The target is an archaeal nucleotidyltransferase domain protein: MALKNFGLNDNDLETIIAILRKYPQIEQALIFGSRAKGNFKPGSDVDIVIKGNVEDIITDISFSLNEDSLLPYKFDVLDYSSISNENLIEHINRVGIVFYERKGDNQ

The starting design is an 80-residue minibinder: NRLKKLPPGLTKEEREEYYTYYKIDLIRKQLKKNKNITYEQVLRNYNYYKGLYKEMKNPEVRKEIEELLEELQKKLKELQ

This is the structural model for those sequences.
């Protein structure tokens, strides 16, 4: 079973990552929901949760992905630290897949 | 066209349809305003909405997608 970039076009995933890289406050980004579980359909949302010091910029990140990028997907972009729904937090912790990490393990 | 604000009480399906209208409007603005739009970007959107059309059951939304596909196709010819 090959990871097909969560059902995203290869260029689209790179575009998403390039956008996120512009925000140094981001420590990690995870995909969750149907694309993380592999049961997505055409037109499924891209559910992204951001870890980091992103409270003040989460709206800017969402705008960049949904409106500036020309990507056709609907992005649901959440700040992990702002989530109050405990069931959602547990779900993200179990099924969330890191697809971007700012620091990487490169020395 | 009230794409900035979602009415409360919508089902998941209704919210997806409302968001589809919103994205169609956004792409139309980009086609007119974005002088740096590329053939690849337009083609990616064309292929996406062609696929979405096959799934869309609401006839009003289907009509909007058809109109967008015609606009995207016209833009592809202009960029070629």
């Amino acid at each position: 079973m090959a990871l097909k970039n969560f059902g995203l076009n290869d260029n689209d995933l790179e575009t998403i990552i390039a956008i996120l890289r512009k925000y140094p406050q981001i420590e990690q980004a995870l995909i969750f929901g149907s694309r993380a579980k592999g049961n997505f359909k055409p037109g499924s949302d891209v559910d992204i949760v951001i870890k980091g010091n992103v409270e003040d910029i989460i709206t800017d990140i969402s705008f960049s992905l949904n409106e500036d990028s020309l990507l056709p997907y609907k992005f649901d972009v959440l700040d992990y630290s702002s989530i109050s729904n405990e069931n959602l937090i547990e779900h993200i912790n179990r099924v969330g897949i890191v697809f971007y990490e700012r620091k990487g393990d490169n020395q | 066209n009230r794409l900035k604000k979602l009415p409360p009480g919508l089902t998941k399906e209704e919210r997806e349809e409302y968001y589809t209208y919103y994205k169609i409007d956004l792409i139309r603005k980009q086609l007119k305003k974005n002088k740096n739009i590329t053939y690849e970007q337009v083609l990616r959107n064309y292929n996406y909405y062609k696929g979405l059309y096959k799934e869309m059951k609401n006839p009003e939304v289907r009509k909007e997608i058809e109109e967008l596909l015609e606009e995207l196709q016209k833009k592809l010819k202009e960029l070629q």

The site centres on target residues Phe63 to Lys74, running from a helix through a loop into a strand. Here acidic Glu67 and Asp68 sit beside nonpolar Leu70, Leu71 and Pro72. Nearby lie a polar patch, Asn9 to Asp12, and a loop carrying Pro42 and Asp45. All structures and binding outcomes here come from scoring predicted complexes, and none is measured. The model cannot place the starting design on the target with confidence.

Trial 1 makes Lys23→Asn in the binder's first helix, and computed binding goes down. The change shortens the side chain and removes a positive charge, but neither version has a reliable pose, so contacts cannot explain the drop. The starting design stays.

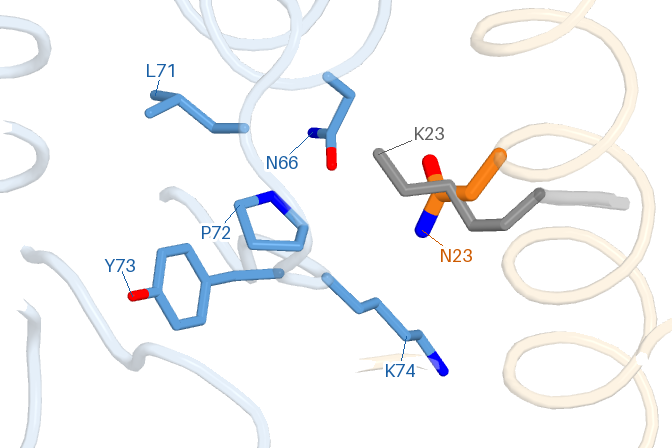
Lys23→Asn near target Asn66 and Leu71 to Lys74, with the old side chain gray, the new one orange and target residues blue. These views use one predicted model apiece and draw its polar contacts as dashes; some don't hold up in repeat predictions, and the text doesn't count them.

Trial 2 pairs Ile37→Met, in the loop after that helix, with Glu40→Ile in the second helix. The pair is predicted to be harmful. The binder still has no settled position, leaving no contacts to interpret, and both changes are dropped.

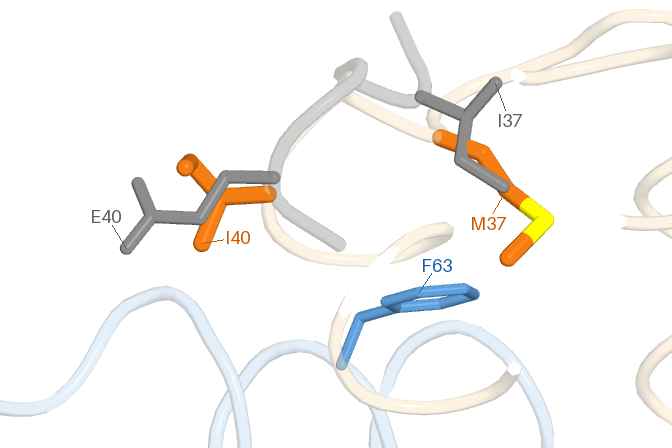
Ile37→Met and Glu40→Ile with target Phe63, the old binder laid onto the new pose.

In trial 3, Tyr22→Arg in the first helix and Leu52→Gly in the second reduce predicted binding. Glycine tends to destabilize a helix, which may contribute, but the pose remains too uncertain to say. Neither is kept.

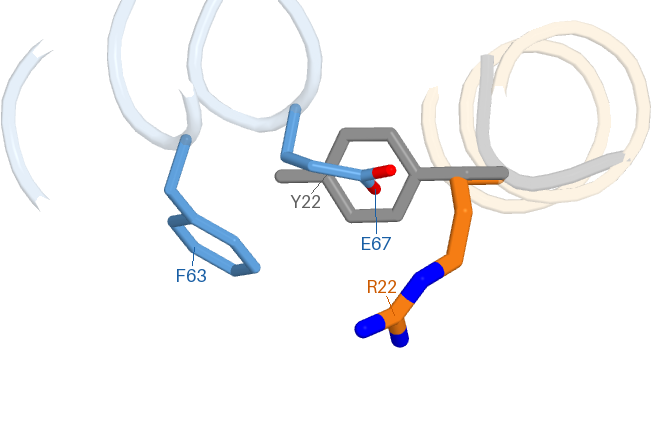
Tyr22→Arg near target Phe63 and Glu67, the old binder laid onto the new pose.

Trial 4 makes Asn45→Leu in the second helix, and the modelled interface improves. The binder now has a defined pose, with the leucine resting against target Leu70 and Pro72. Those nonpolar side chains plausibly suit a hydrocarbon partner better than an amide, which costs more to take out of water. This becomes the best design so far.

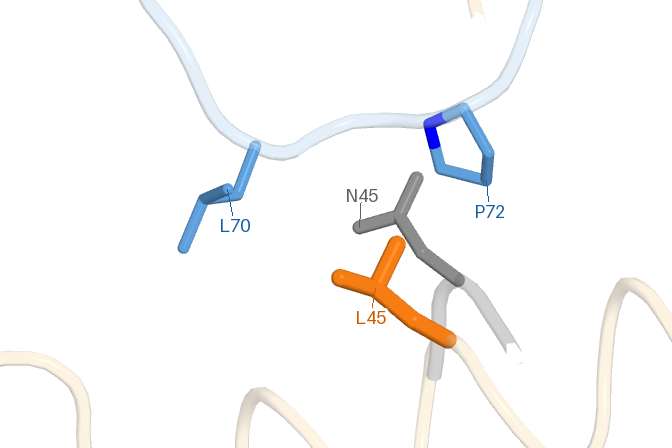
Asn45→Leu beside target Leu70 and Pro72.

Trial 5 combines Tyr19→Thr in the first helix with Arg44→Lys in the second, and computed binding falls sharply. Tyr19 lies against target Lys74 in the best design so far, while Arg44 touches Asn9 and Asn11 and forms a salt bridge with Asp12. The variant has no dependable pose. Lysine retains the charge, so losing the ring is a reasonable suspect, though the changes are not separated. Both are discarded.

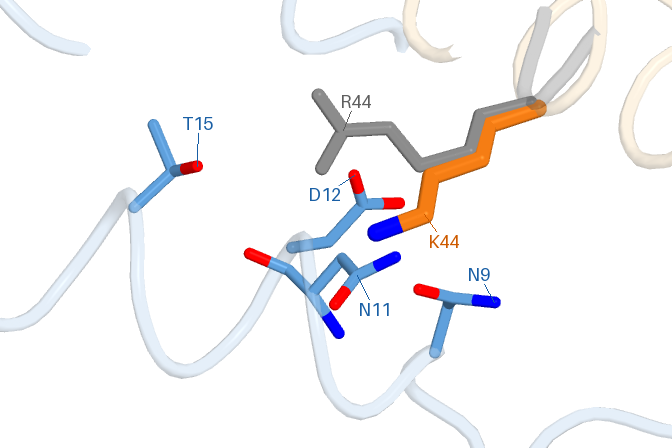
Arg44→Lys near target Asn9, Asn11, Asp12 and Thr15, the variant laid onto the earlier design's pose.

With Leu26→Lys in the first helix and Arg44→Asn, trial 6 improves predicted binding. Leucine only leans on target Glu67. Lysine keeps that contact and adds a salt bridge to it, plus hydrogen bonds to the backbone of Asn66 and Glu67, a sensible match for an acidic spot. Position 44 gives up the Asp12 salt bridge and hydrogen-bonds to target Asn9 through its own backbone. The credit belongs to the pair, and both are carried forward.

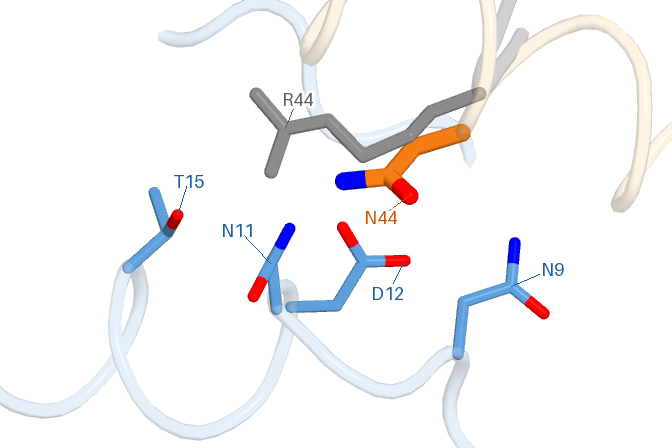
Arg44→Asn near target Asn9, Asn11, Asp12 and Thr15.

Trial 7 makes Leu45→Gln, and by the model the binder is much less likely to bind. Glutamine finds a hydrogen bond to the backbone of target Leu70, but the packing on Pro72 disappears, as does binder Tyr49's contact with that proline. Even with a new bond from binder Asn44 to target Asn9, polar contacts apparently cannot replace this nonpolar one. Leu45 stays.

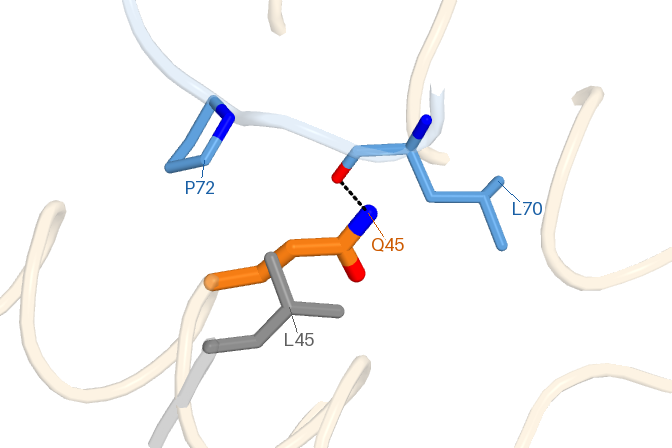
Leu45→Gln beside target Leu70 and Pro72.

Trial 8 brings Leu3→Glu, near the binder's N terminus, and Tyr19→Arg. The modelled interface deteriorates. Position 3 has no consistent target contact in either form. Arginine still reaches target Lys74 but loses the tyrosine's hydrogen bond to Asn66, and it puts one positive charge beside another, which may be part of the cost. Binder Glu40 also loses its bond to target Asn11. The pair is rejected.

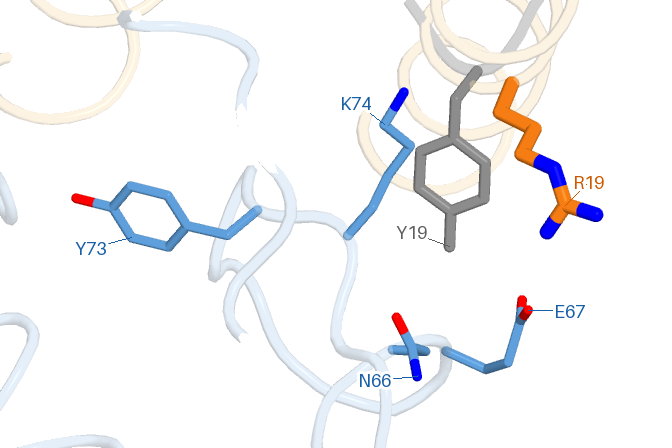
Tyr19→Arg near target Asn66, Glu67, Tyr73 and Lys74.

In trial 9, Asn34→Asp in the connecting loop and Tyr48→Glu in the second helix are predicted to be very harmful. Beforehand, Asn34 only grazes target Leu70, whereas Tyr48 sits against Pro72 and Tyr73. Afterwards the pose is uncertain. Replacing a well-packed ring with a carboxylate seems the likelier cause, although added negative charge at either position could clash with this acidic site. Neither is kept.

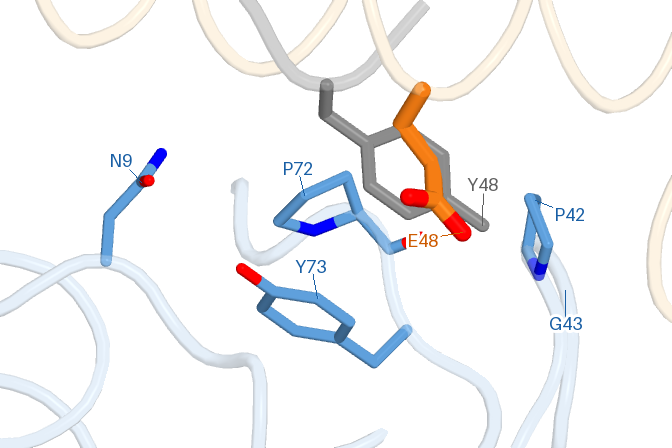
Tyr48→Glu near target Asn9, Pro42, Pro72 and Tyr73.

Trial 10 tests Gln30→Val in the first helix with Leu45→Phe, and predicted binding is greatly reduced. Valine touches target Leu70 as glutamine does, and phenylalanine contacts both Leu70 and Pro72. Binder Ile37 loses its hold on Leu70, while Asn44 gains a bond to target Asn9. These shifts hardly explain so large a drop. The ring may be too bulky, or valine may suit the helix poorly. Both are dropped.

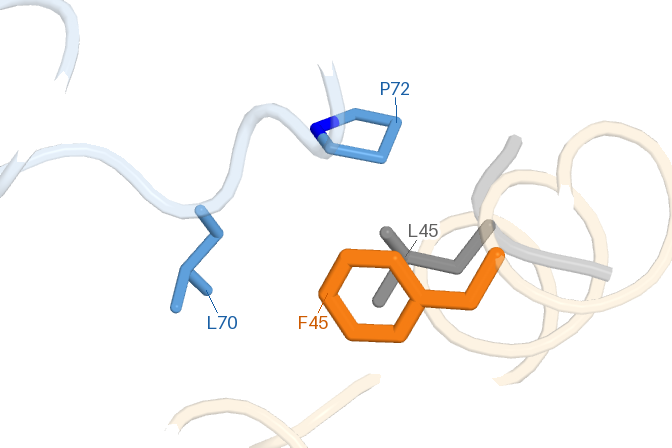
Leu45→Phe beside target Leu70 and Pro72.

Trial 11 makes Gln30→Phe and Leu52→Phe, and computed binding goes down steeply. The original residues rest on target Leu70 and Pro42 respectively, and with the two rings the model can no longer place the binder reliably. Crowding at either position is possible, so a nonpolar neighbour is no guarantee that a larger hydrophobic residue fits. The best design so far stands.

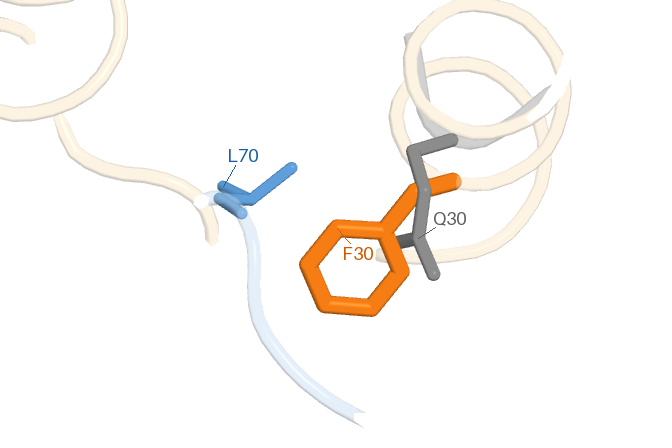
Gln30→Phe beside target Leu70.

Trial 12 combines Lys26→Val with Asn44→Arg, leaving predicted binding essentially unchanged. Valine still touches target Glu67 but has none of the lysine's polar bonds, and arginine lies against Asn9 in place of the backbone hydrogen bond. Binder Glu40 loses its bond to target Asn11, and binder Glu16 comes near the like-charged Asp45. New packing by binder Ile27 on Leu70 and Gln30 on Ser69 may compensate. The salt bridge at 26 is thus dispensable in this setting, but with no gain, Lys26 and Asn44 remain.

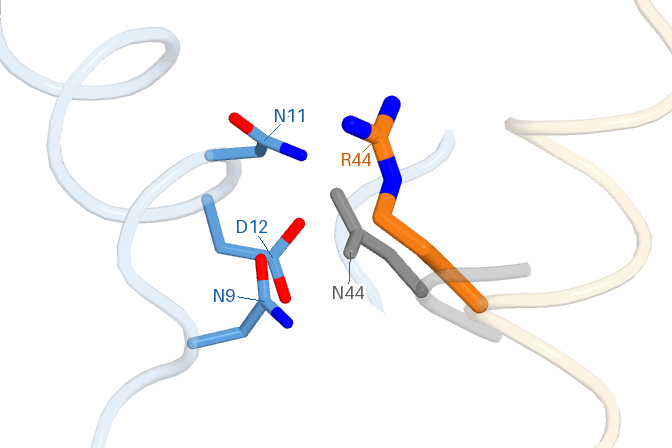
Asn44→Arg near target Asn9, Asn11 and Asp12.

After Tyr19→Arg and Leu52→Lys in trial 13, the modelled interface deteriorates badly. The pose becomes unreliable, taking with it Tyr19's contacts with target Asn66 and Lys74 and Leu52's with Pro42. The same arginine does less damage in trial 8, which hints that a charge beside Pro42 adds to the loss, though the accompanying change differs. Both are discarded.

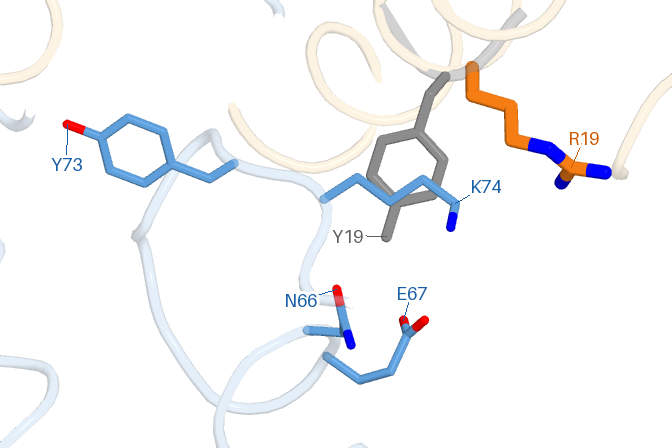
Tyr19→Arg near target Asn66, Glu67, Tyr73 and Lys74, the variant laid onto the earlier design's pose.

Trial 14 makes Tyr48→Phe and Gly51→Glu, both in the second helix, and the pair is predicted to be helpful. Phenylalanine keeps the ring against target Pro72 and Tyr73, so the hydroxyl appears unnecessary. Glutamate packs against Pro42, which glycine scarcely reaches, and should also stabilize the helix. Binder Asn44 gains packing on target Asn9 and a bond to the backbone of Asp10. Either change could be responsible, and both join the best design so far.

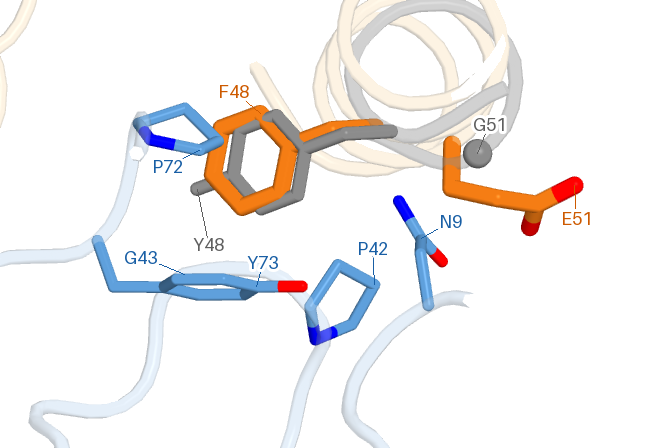
Tyr48→Phe and Gly51→Glu near target Asn9, Pro42, Pro72 and Tyr73.

Trial 15 pairs Lys23→Tyr with Glu40→Asn, and computed binding goes down. Lys23 touches target Pro72 and hydrogen-bonds to the backbone of Asn66, Leu71 and Tyr73. Tyrosine bonds to Asn66 and lies against Tyr73 and Lys74 instead. Asn40 loses the glutamate's hold on target Asn11. Binder Lys26 also shifts, trading its salt bridge and backbone bond with Glu67 for backbone bonds to Ser69 and Leu71. Any of these could matter, and the pair is rejected.

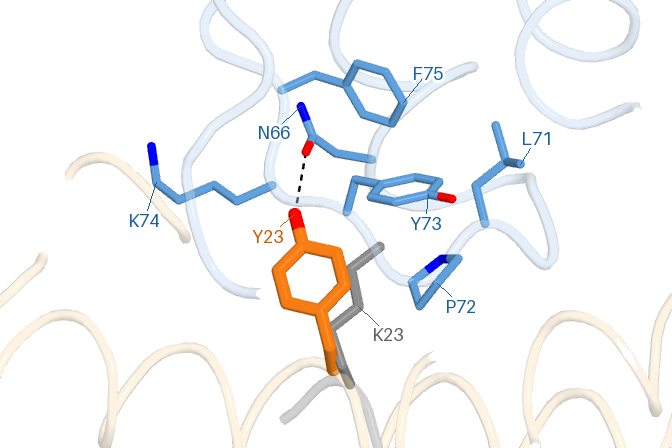
Lys23→Tyr near target Asn66 and Leu71 to Phe75.

In trial 16, Leu3→Ile and Glu51→Pro make the binder less likely to bind, by the model. Position 3 still has no lasting contact, proline touches target Pro42 as glutamate does, and binder Glu55 gains a contact with target Lys41. None of that explains the decline, but proline cannot donate a backbone hydrogen bond and may distort the helix. Neither is kept.

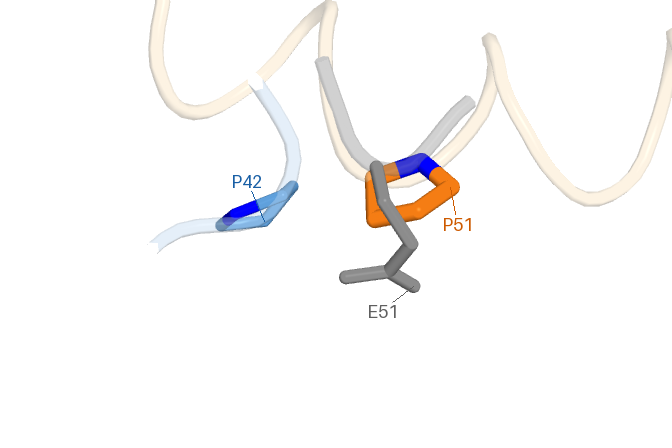
Glu51→Pro beside target Pro42.

Trial 17 makes Asn1→Asp at the N terminus and Phe48→Met, and predicted binding is strongly reduced. The model loses confidence in the pose. Asn1 has no regular target contact to lose, while Phe48 packs against Pro72 and Tyr73. Alongside trial 9, this suggests that 48 needs a flat aromatic ring, although neither trial changes it alone. Both changes are dropped.

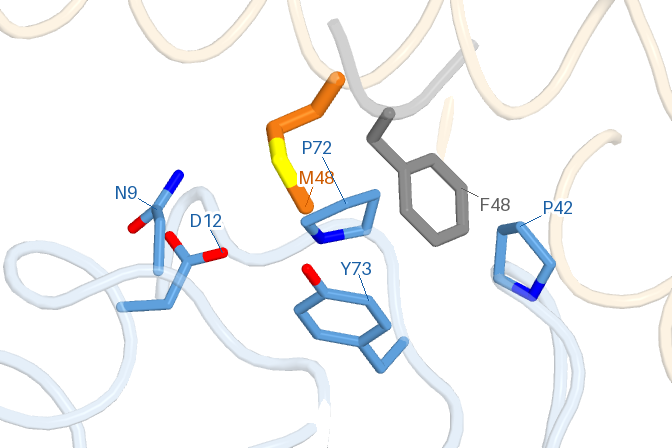
Phe48→Met near target Asn9, Asp12, Pro42, Pro72 and Tyr73.

Trial 18 combines Lys23→Asn with Gln30→Lys, and computed binding goes up. Asn23 gives up the lysine's backbone bonds for a hydrogen bond to the backbone of target Pro72, and still packs on that residue. Lys30 extends the contact with Leu70 to Asp68 and Ser69, bringing positive charge to an acidic loop. Binder Arg15 gains a salt bridge with target Asp45, and Leu3 a backbone bond to Glu67. Lys26 swaps its backbone bond from Glu67 to Ser69, and Tyr22 lets go of Glu67. Lys23→Asn alone lowers computed binding in trial 1, so its effect may depend on context, or Lys30 may supply the gain. Both are kept.

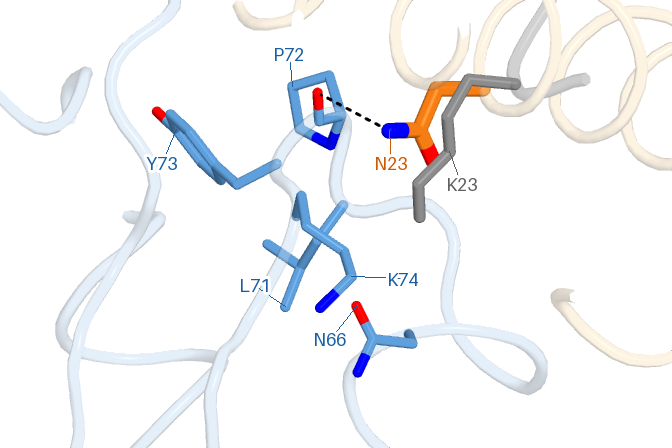
Lys23→Asn near target Asn66 and Leu71 to Lys74.

That is the best design overall, with a confident modelled interface and far better predicted binding than the start. It carries Lys23→Asn, Leu26→Lys, Gln30→Lys, Arg44→Asn, Asn45→Leu, Tyr48→Phe and Gly51→Glu.

Its sequence is: NRLKKLPPGLTKEEREEYYTYYNIDKIRKKLKKNKNITYEQVLNLYNFYKELYKEMKNPEVRKEIEELLEELQKKLKELQ

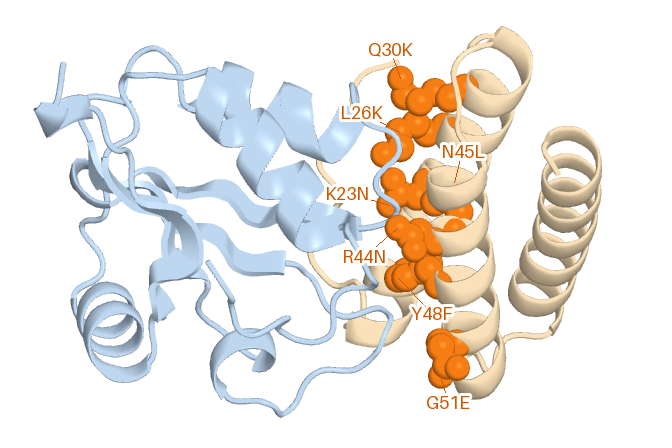
The whole final complex, with the target pale blue, the binder pale orange and side chains that differ from the start as orange spheres.

For this target, the predictions favor a nonpolar core over its Leu70, Pro72 and Tyr73. Leucine at binder position 45 has the clearest support, since single changes show it beating both asparagine and glutamine. An aromatic ring at 48 comes next, with Ile27, Ile37 and Tyr49 packing around the same patch. The model also prefers keeping Tyr19 against target Lys74 and Leu52 against Pro42, though that evidence comes from paired changes.

Around the core, the predictions favor polar side chains that meet the target's backbone and acidic residues. In the best design these are Asn23 at target Pro72, Lys26 and Lys30 along Asn66 to Leu71, Arg15 at Asp45, and Glu40 and Asn44 at Asn9 to Asn11. Positions 26 and 44 tolerate other solutions. Going by the model, avoid a polar residue at 45, losing the ring at 19 or 48, extra aromatic bulk at 30, 45 or 52, lysine at 52, and proline within the second helix.